# Reading a nanobody interface on a thioredoxin-like protein

The starting design is a 117-residue nanobody that sits against a helix of its target, a thioredoxin-like fold domain-containing protein from the TACK group. Every structure and outcome here is a model's prediction, plausible but untested by experiment.

Target sequence: MKLSAQNREKKMKLKLFWRKECKMCTPAKTACARLEKEGIEVEYFDVDTVEGMAEAAFYEVSSTPTTIVVDRRGNEVASWRGEAPEVEAILRLQGRS

Starting nanobody: QVQLQESGGGLVEAGGSLRLSCLGSGLDLSDNAVGWFRQAPGKEREFVASIRGSGGTTNYADSVKGRFTISRDNAKNTVYLQMSSLKPEDTAVYYCAGKLSARSLVWGQGTQVTVSS

In silico complex, binder last:
């Protein structure tokens, strides 16, 4: 996990990069679904589409699953690359314990 | 109105060089991530290279590393792709794309590069 205290925002968003033939993507989707129930916005990007591939390139995503936490301007605050995200760590970024 | 305009494509011999340009209108390329993508006939569009942030961090697809260089001229609001050691496999329409916001991409119209053997 990468974290910057200066970039914490109350209403952060998640970007989940995934593909269909990806066994580790199921735990990542499950984690993101739980975060959606907590009120966190999640965008899902299939990296095998043109738009998903382009978005992945701009966040330097080289593996799936990858989850990137972004602020309102789209700047990366934290990421889990090649692994499912840590739900409690993301909740702490939103100011939850 | 936000637009990206590619130029510099053409026909070149294998082993040759070509420089593509991506000119921004209404989008400040110095503050936004910009990338080059390409699409060969019958193939899916693929990533080629990107430059992002004020520090100009670059990233390249493995197939072009060591042969292509992305760069930016902020005074001209232009991003370049310098292509060297070109191969027939590099034949494609080349597109630039820019991140306008957290959710939006802007695409150019594309420029054809044809590499003959």
């Amino acid at each position: 996990m990468k974290l910057s205290a200066q970039n914490r925002e109350k209403k952060m968003k998640l970007k989940l990069f995934w593909r269909k033939e990806c066994k580790m993507c199921t735990p990542a989707k499950t984690a993101c679904a739980r975060l959606e129930k907590e009120g966190i916005e999640v965008e899902y990007f299939d990296v095998d589409t043109v738009e998903g591939m382009a978005e992945a390139a701009f966040y330097e995503v080289s593996s799936t699953p990858t989850t990137i936490v972004v602020d309102r301007r789209g700047n990366e605050v934290a990421s889990w690359r090649g692994e499912a995200p840590e739900v409690e760590a993301i909740l702490r970024l939103q100011g939850r314990s | 109105q936000v637009q990206l305009q590619e130029s510099g494509g053409g026909l070149v011999e294998a082993g040759g060089s070509l420089r593509l340009s991506c000119l921004g209108s209404g989008l400040d390329l110095s503050d936004n991530a910009v990338g080059w993508f390409r699409q060969a006939p019958g193939k899916e569009r693929e990533f080629v290279a990107s430059i992002r942030g004020s520090g100009g961090t670059t990233n390249y697809a493995d197939s072009v590393k060591g042969r292509f260089t992305i760069s930016r001229d902020n005074a001209k609001n232009t991003v370049y792709l310098q292509m060297s050691s070109l191969k027939p496999e590099d034949t494609a329409v080349y597109y630039c794309a820019g991140k306008l916001s957290a959710r939006s991409l802007v695409w150019g119209q594309g420029t054809q590069v044809t590499v003959s053997s």

Numbering runs sequentially along each chain and follows no antibody scheme. The binder's framework residues F37, R45, F47 and W107 cover the target helix at V50, E51, M53, A54, A57 and F58. The binder's A33, K99 and L105 also gather around that F58. CDR2 reaches the target's loop residue E60, while CDR3 extends to K13, K15 and E43 on the target's strands.

Each variant makes substitutions in the baseline, the best binder so far, and is compared with it.

## 1. S101D

The binder's S101, in CDR3, has no steady contact with the target. Is S101D predicted to be an improvement over the baseline?

Yes, it is a computed improvement, and D101 is carried forward. The aspartate only grazes the target's R73. A negative charge near that arginine may help, but so faint a contact does not really explain the gain.

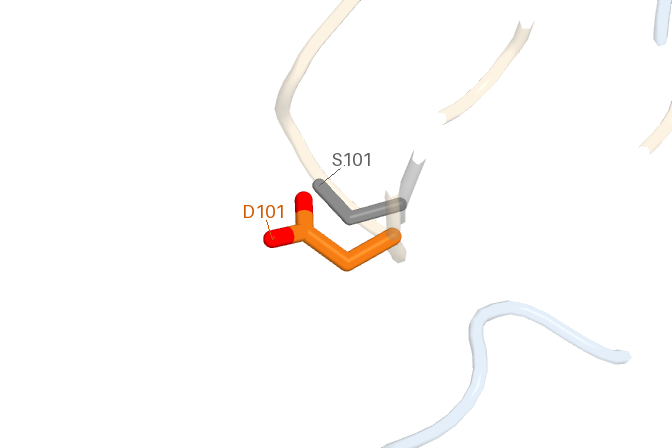
S101D is shown with the old side chain in gray and the new in orange; target residues are blue in these close-ups, though none is near enough to appear here. The close-ups each come from a single predicted structure, whose polar contacts are dashed; only those that persist from model to model count as bonds in the text.

## 2. A97L/K99Q

In CDR3, A97 brushes the target's F58. K99 rests on that ring and forms a salt bridge with the target's E55, despite lying near the like-charged K15. Would you expect A97L/K99Q to make the binder stick better?

No, predicted binding is far worse, and the pair is dropped. The model cannot place this variant with confidence. Glutamine gives up the charge that pairs with E55, and leucine may crowd F58, so either could be responsible.

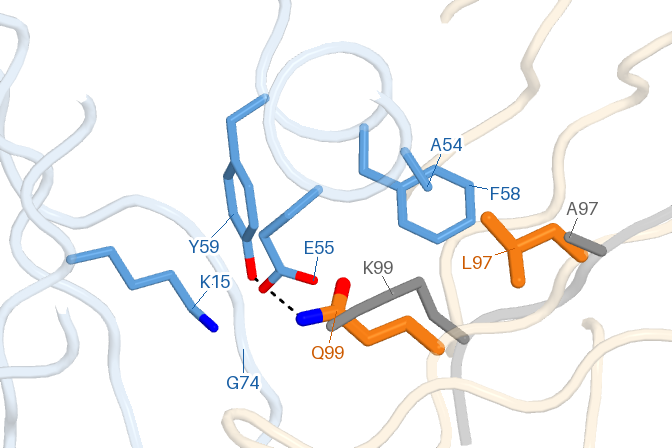
A97L/K99Q is shown with the target's K15, E55 and F58.

## 3. R52L/L105Y

R52, in CDR2, forms a salt bridge with the target's E60, and L105, in CDR3, lies against the target's F58. What would you expect R52L/L105Y to do to binding strength?

It probably weakens it greatly, so the baseline stands. No reliable pose emerges. A tyrosine ring may be too bulky for the space along the helix, though its effect cannot be separated from the change at 52.

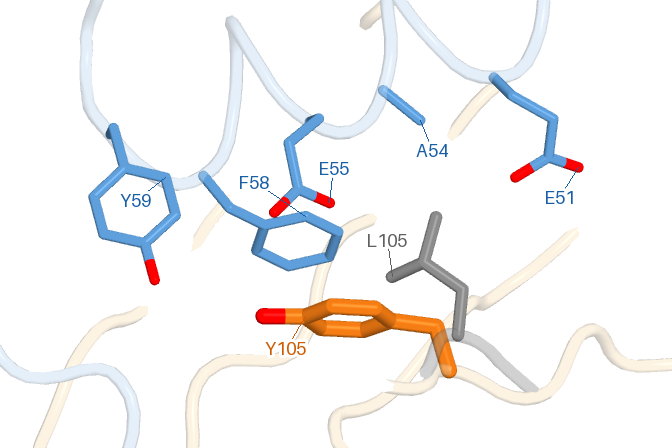
L105Y, laid onto the earlier pose, is shown with the target's A54, E55 and F58.

## 4. V34A/G35R

The CDR1 residues V34 and G35 each have only marginal contact with the target's F58. Following V34A/G35R, how does modelled binding compare with the baseline?

It is much worse, and neither substitution is kept. The binding position becomes uncertain. Arginine puts a long, charged side chain where there was none, plausibly obstructing F58, while alanine may also loosen the nanobody's own packing.

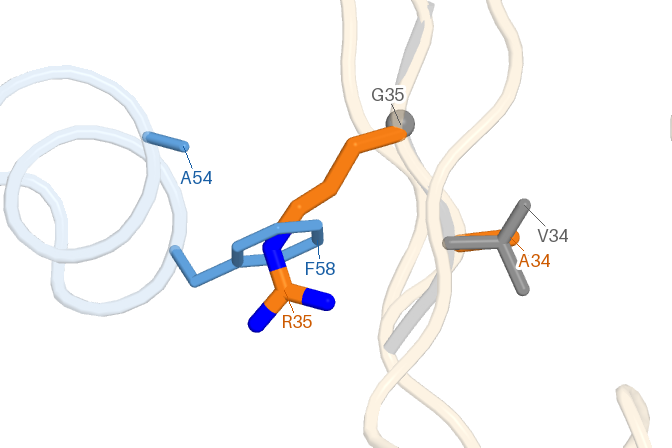
V34A/G35R, laid onto the earlier pose, is shown with the target's A54 and F58.

## 5. R52I/R103H

The binder's R52 pairs with the target's E60. R103, in CDR3, forms salt bridges with the target's E41 and E43 but sits close to its positive K13. Does R52I/R103H raise predicted binding?

Yes, predicted binding goes up, and both substitutions join the baseline. I52 packs against F58 and E60, and the binder's N59 gains a hydrogen bond to E60. H103 lies against K13 and E43 and hydrogen-bonds to both.

Salt bridges on an exposed surface often contribute little, because water already satisfies the charges. Closer packing and less repulsion from K13 may outweigh their loss, though the credit belongs to the pair.

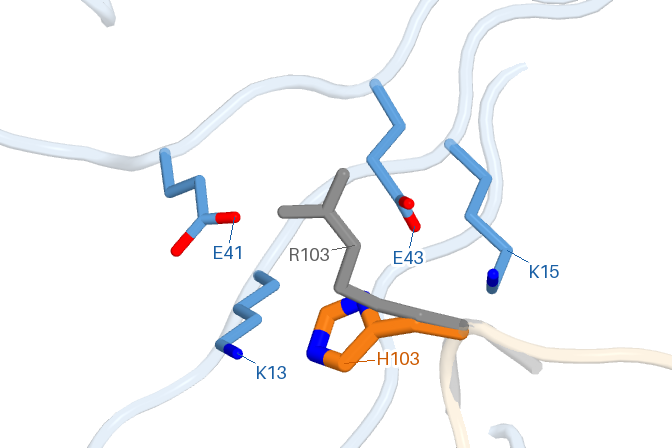
R103H is shown with the target's K13, E41 and E43.

## 6. K99G/D101N

The binder's K99 pairs with the target's E55 and rests on F58, while D101 has no steady partner in this baseline. Does K99G/D101N bring about stronger predicted binding?

No, computed binding weakens sharply, and the variant is set aside. The binder shifts to a different pose, with G99 just reaching the target's A54 and N101 lying on F58. Losing both the charge and the hydrocarbon stem of lysine probably removes an anchor, although the change at 101 may contribute.

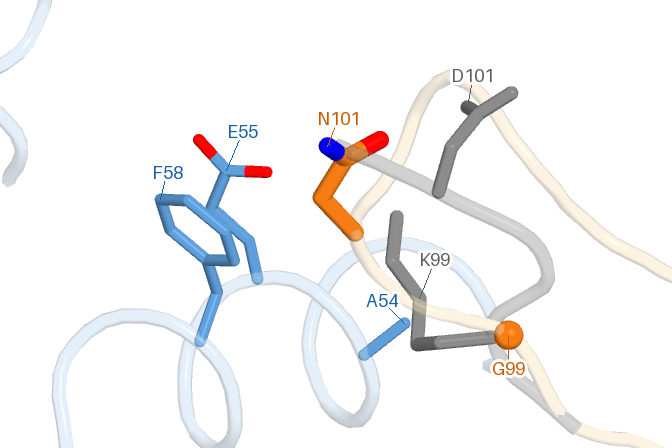
K99G/D101N is shown with the target's A54, E55 and F58, with the old binder laid onto the new pose.

## 7. V34I/G98L

V34 in CDR1 and G98 in CDR3 both skim the target's F58. Is V34I/G98L an improvement in the model?

No, it is a large predicted step backward, and the baseline is unchanged. The model finds no convincing arrangement. Both substitutions add branched bulk near F58 and might together distort the surface that receives it, but there are no contacts to confirm this.

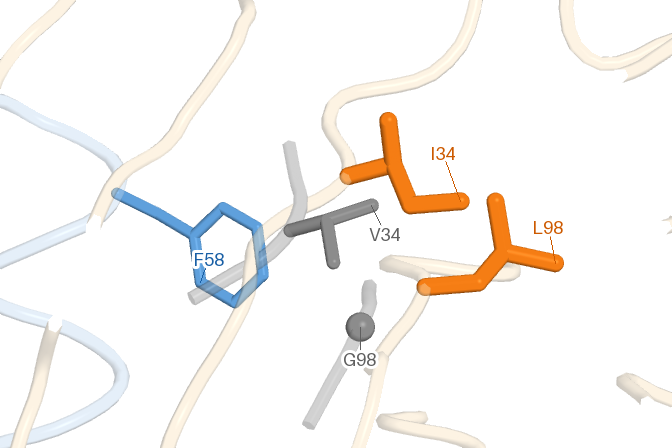
V34I/G98L is shown with the target's F58.

## 8. V34N/L105I

The binder's V34 is at the fringe of the target's F58, and L105 now lies against both A54 and F58 of the target. In your view, would V34N/L105I make the binder hold on better?

Yes, it improves predicted binding, and both substitutions are carried forward. N34 remains peripheral. I105 keeps the leucine's contacts and adds the target's E55, while the binder's R45 gains packing against the target's M53.

Isoleucine is the same size as leucine but branches nearer the backbone, which may fit this helix better. The contacts point toward 105, without ruling out an indirect effect of N34.

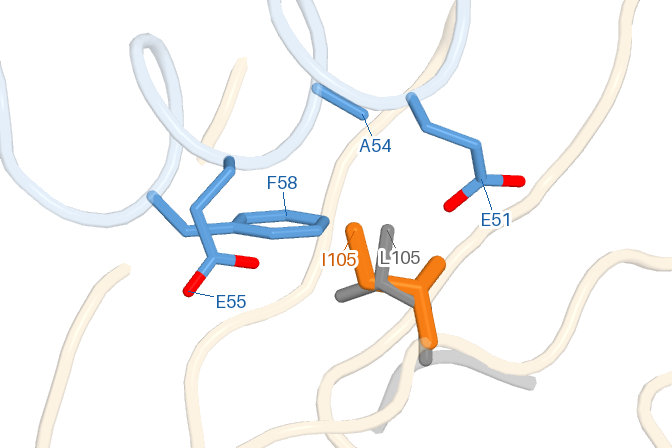
L105I is shown with the target's A54, E55 and F58.

## 9. I52V

The binder's I52 lies against the target's F58 and E60. What, if anything, would you expect I52V to do to binding?

Probably nothing: the prediction is about level, and I52 stays. Valine reaches the same target residues, which suggests that isoleucine's extra carbon adds little here.

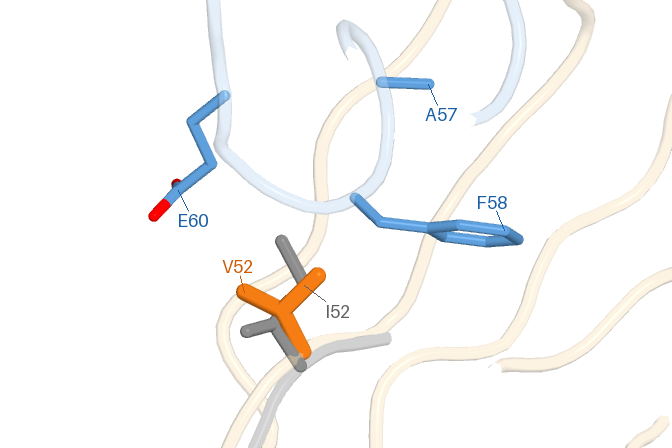
I52V is shown with the target's A57, F58 and E60.

## 10. A97W/H103W

The binder's A97 lightly touches the target's F58. H103 hydrogen-bonds to the target's K13 and E43 and leans on K13. After A97W/H103W, how does predicted binding compare?

It falls far below the baseline, and the pair is discarded. No dependable pose is found. Tryptophan at 97 is a great increase in size beside F58 and could keep the helix from seating, while tryptophan at 103 could disturb the polar contacts.

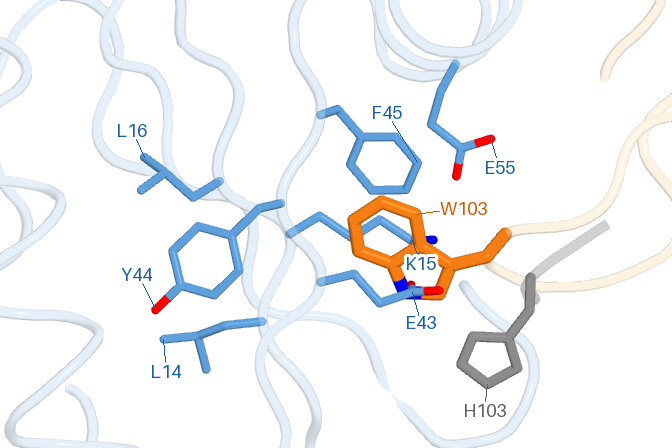
H103W, laid onto the earlier pose, is shown with the target's K15, E43 and F45.

## 11. G35R/K99R

The binder's G35 borders the target's F58, and K99 both rests on that ring and pairs with the target's E55. Does G35R/K99R make the modelled binding better?

No, it is predicted to be far worse, so nothing carries forward. The model cannot settle on a placement. K99R preserves the positive charge, and G35R also appears in the poorly placed variant 4, so suspicion falls on 35. Arginine's broader tip at 99 is not cleared, however.

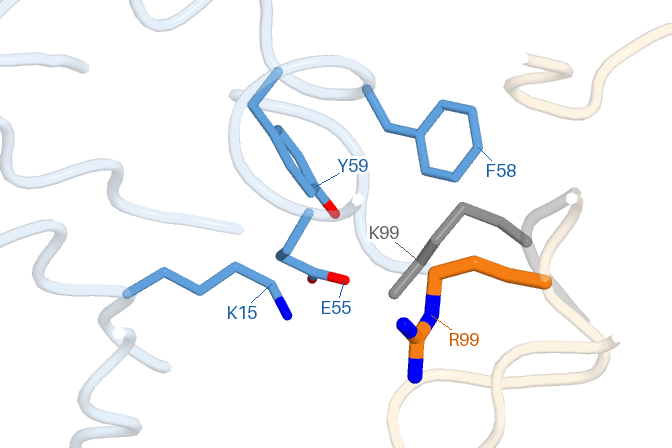
K99R, laid onto the earlier pose, is shown with the target's K15, E55 and F58.

## 12. A97L/H103Y

The binder's A97 sits at the edge of the target's F58, while H103 links the target's K13 and E43. Is A97L/H103Y expected to bring about stronger binding?

No, predicted binding weakens greatly, and the baseline holds. Again there is no trustworthy pose. Each variant that enlarges A97 has ended this way, hinting at limited room there, although each has a second substitution.

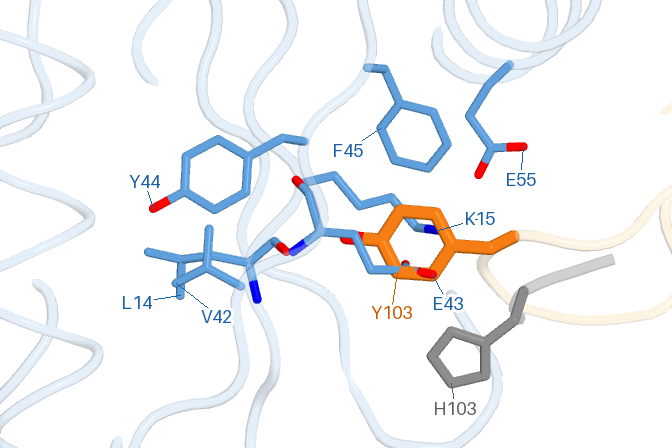
H103Y, laid onto the earlier pose, is shown with the target's K15, E43 and F45.

## 13. H103R/I105L

H103 hydrogen-bonds to the target's K13 and E43, and I105 covers the target's A54, E55 and F58. H103R/I105L restores the starting residues at both positions. Is it a predicted improvement?

No, it is a computed step backward, so H103 and I105 remain. R103 forms a salt bridge with E43 but brings positive charge back beside K13, and L105 retains only F58. Repulsion and thinner helix coverage could each account for the loss.

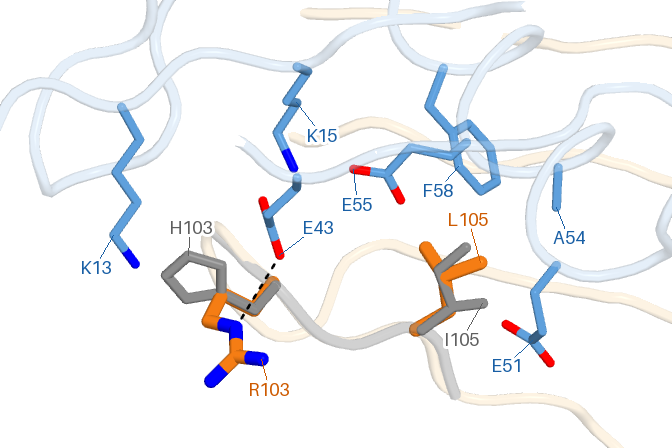
H103R/I105L is shown with the target's K13, E43, A54, E55 and F58.

## 14. H103Y

The binder's H103 leans on the target's K13 and hydrogen-bonds to it and to E43. Would you expect H103Y alone to make the binder stick better?

No, predicted binding stays roughly where it was, and histidine is retained. Y103 keeps a hydrogen bond to K13 and packs against K13 and E43. An uncharged ring with a polar group seems to suit this site. Because tyrosine is tolerated alone, A97L becomes the likely cause of the loss in variant 12.

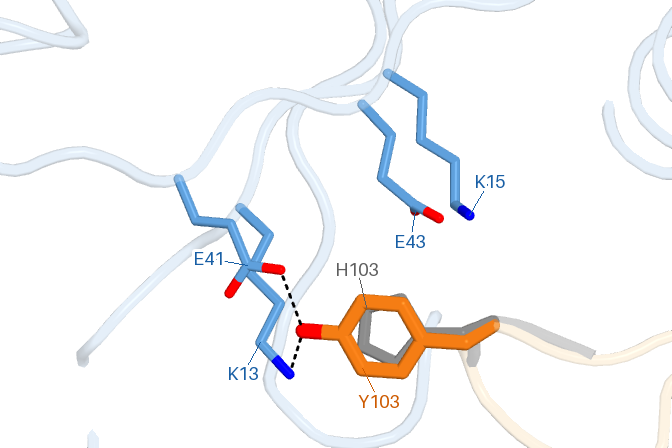
H103Y is shown with the target's K13, E41 and E43.

## 15. I52L/I105T

The binder's I52 lies on the target's F58 and E60, and I105 on A54, E55 and F58. What would you expect from I52L/I105T?

It probably weakens binding, and both isoleucines stay. L52 keeps the same partners, whereas T105 holds only F58. Threonine branches like isoleucine but is smaller and more polar, so reduced packing at 105 is the likelier explanation.

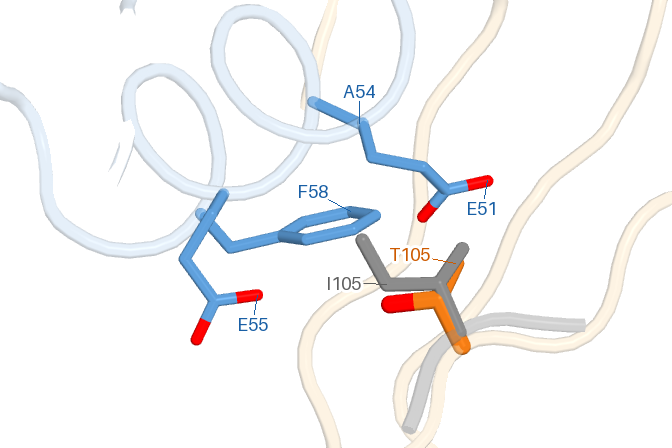
I105T is shown with the target's A54, E55 and F58.

## 16. N59Y/G98E

N59, in CDR2, lies against the target's E60 and hydrogen-bonds to it. The binder's G98 just reaches the target's F58. Following N59Y/G98E, how does computed binding compare?

It is much poorer than the baseline's, and the pair is dropped. The pose is left unresolved. Tyrosine may break the hydrogen bond to E60, and glutamate introduces a charge beside a hydrophobic ring, so either is a plausible cause.

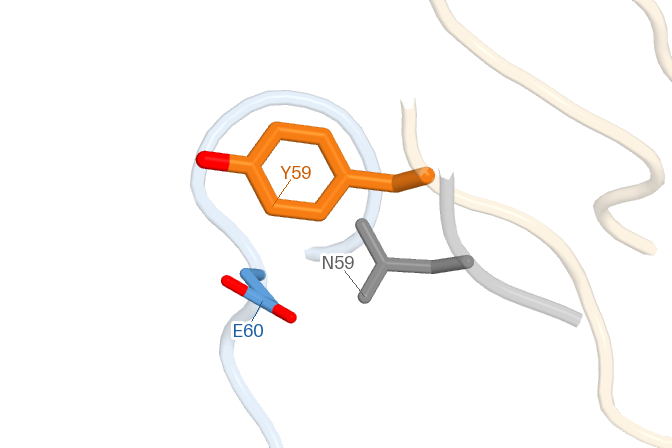
N59Y is shown with the target's E60.

## 17. G98M/H103R

The binder's G98 is on the margin of the target's F58, and H103 bonds to the target's K13 and E43. Does G98M/H103R raise predicted binding?

No, predicted binding goes down, and the baseline stands. M98 still only grazes F58, so a flexible side chain can be accommodated here, though it adds no packing. R103 sits near the like-charged K13 without histidine's hydrogen bonds, and the binder's I105 loses the target's E55. The decline echoes variant 13 and adds to the suspicion of arginine at 103.

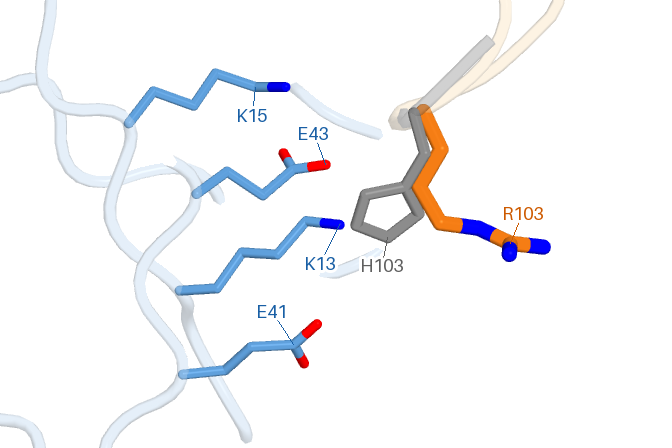
H103R is shown with the target's K13, E41 and E43.

## 18. G35S

The binder's G35 makes only glancing contact with the target's F58. Does G35S bring about stronger binding in the model?

No, predicted binding weakens drastically, and glycine stays. The binder can no longer be placed reliably. With no other substitution present, this shows that even a small side chain at 35 is poorly tolerated in the model. Glycine probably leaves room for F58, which would also explain the results with G35R.

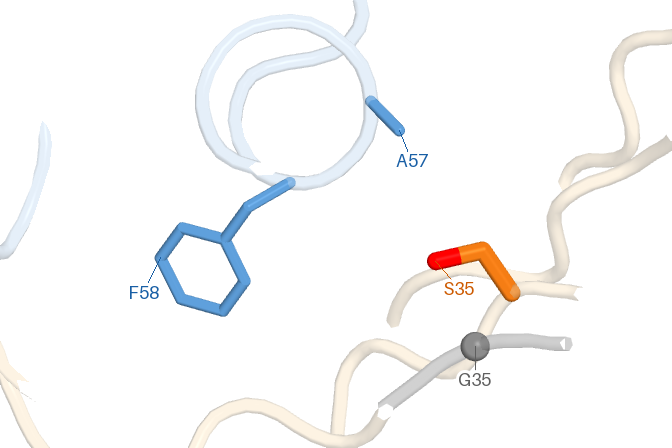
G35S is shown with the target's A57 and F58.

## 19. N59H/I105M

The binder's N59 hydrogen-bonds to the target's E60, and I105 fits against the target's A54, E55 and F58. Is N59H/I105M predicted to improve on the baseline?

No, it is a large computed step backward, and neither substitution is kept. No credible pose results. Histidine may miss the geometry asparagine offers E60, and flexible methionine may fit the helix less snugly, but the two effects cannot be separated.

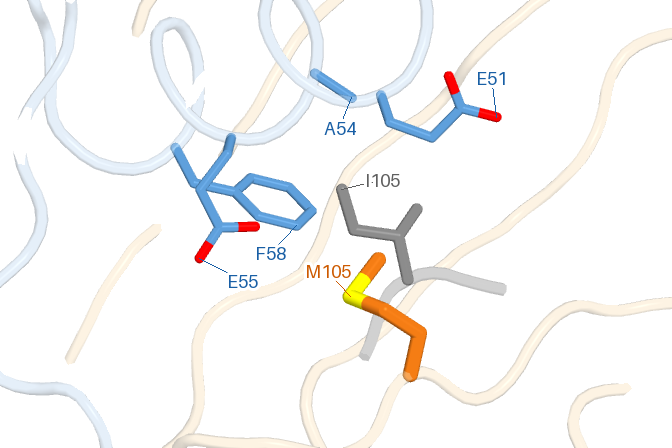
I105M is shown with the target's A54, E55 and F58.

## The resulting design

The best design overall is variant 8, which carries V34N/R52I/S101D/R103H/L105I. It is predicted to bind far better than the starting nanobody, and its interface is modelled with confidence.

Final sequence: QVQLQESGGGLVEAGGSLRLSCLGSGLDLSDNANGWFRQAPGKEREFVASIIGSGGTTNYADSVKGRFTISRDNAKNTVYLQMSSLKPEDTAVYYCAGKLDAHSIVWGQGTQVTVSS

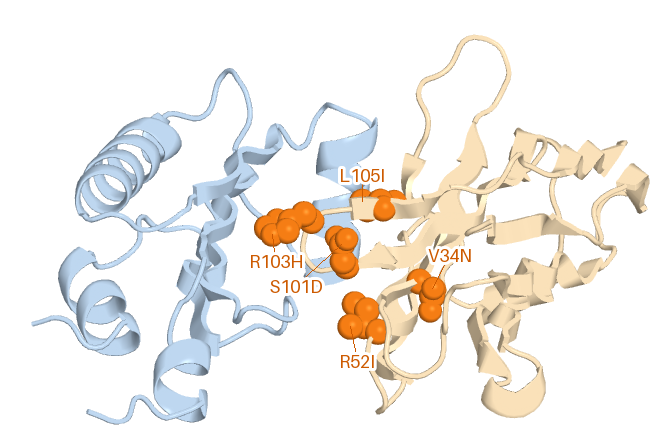
The final complex is shown with the target in pale blue, the binder in pale orange and the side chains that differ from the start as orange spheres.

## What this target wants from a binder

The predictions favor a close, largely hydrophobic fit around the target's helix, centered on F58. The binder's A33, F37, I52, K99 and I105 surround that ring, while F47, R45 and W107 cover neighboring parts of the helix. These framework contacts persist in the final design but are never tested by substitution.

At binder position 52, isoleucine and valine do about equally well. At 105, the best design has isoleucine, which spans the target's A54, E55 and F58; the alternatives fare worse, though always alongside another change.

Around this center, the predictions favor keeping the binder's K99 against the target's E55 and N59 against E60, again on evidence from paired substitutions. At 103 they favor histidine or tyrosine, which can hydrogen-bond to the target's K13 without arginine's repulsion. D101 helps for reasons the contacts leave unclear, and the role of N34 is unresolved.

Above all, the predictions argue against filling the apparent gaps beside the target's F58. Binder position 35 is best left as glycine and 97 as alanine, and no variant that enlarges G98 does well. A residue that hardly touches the target may be valuable for the room it leaves.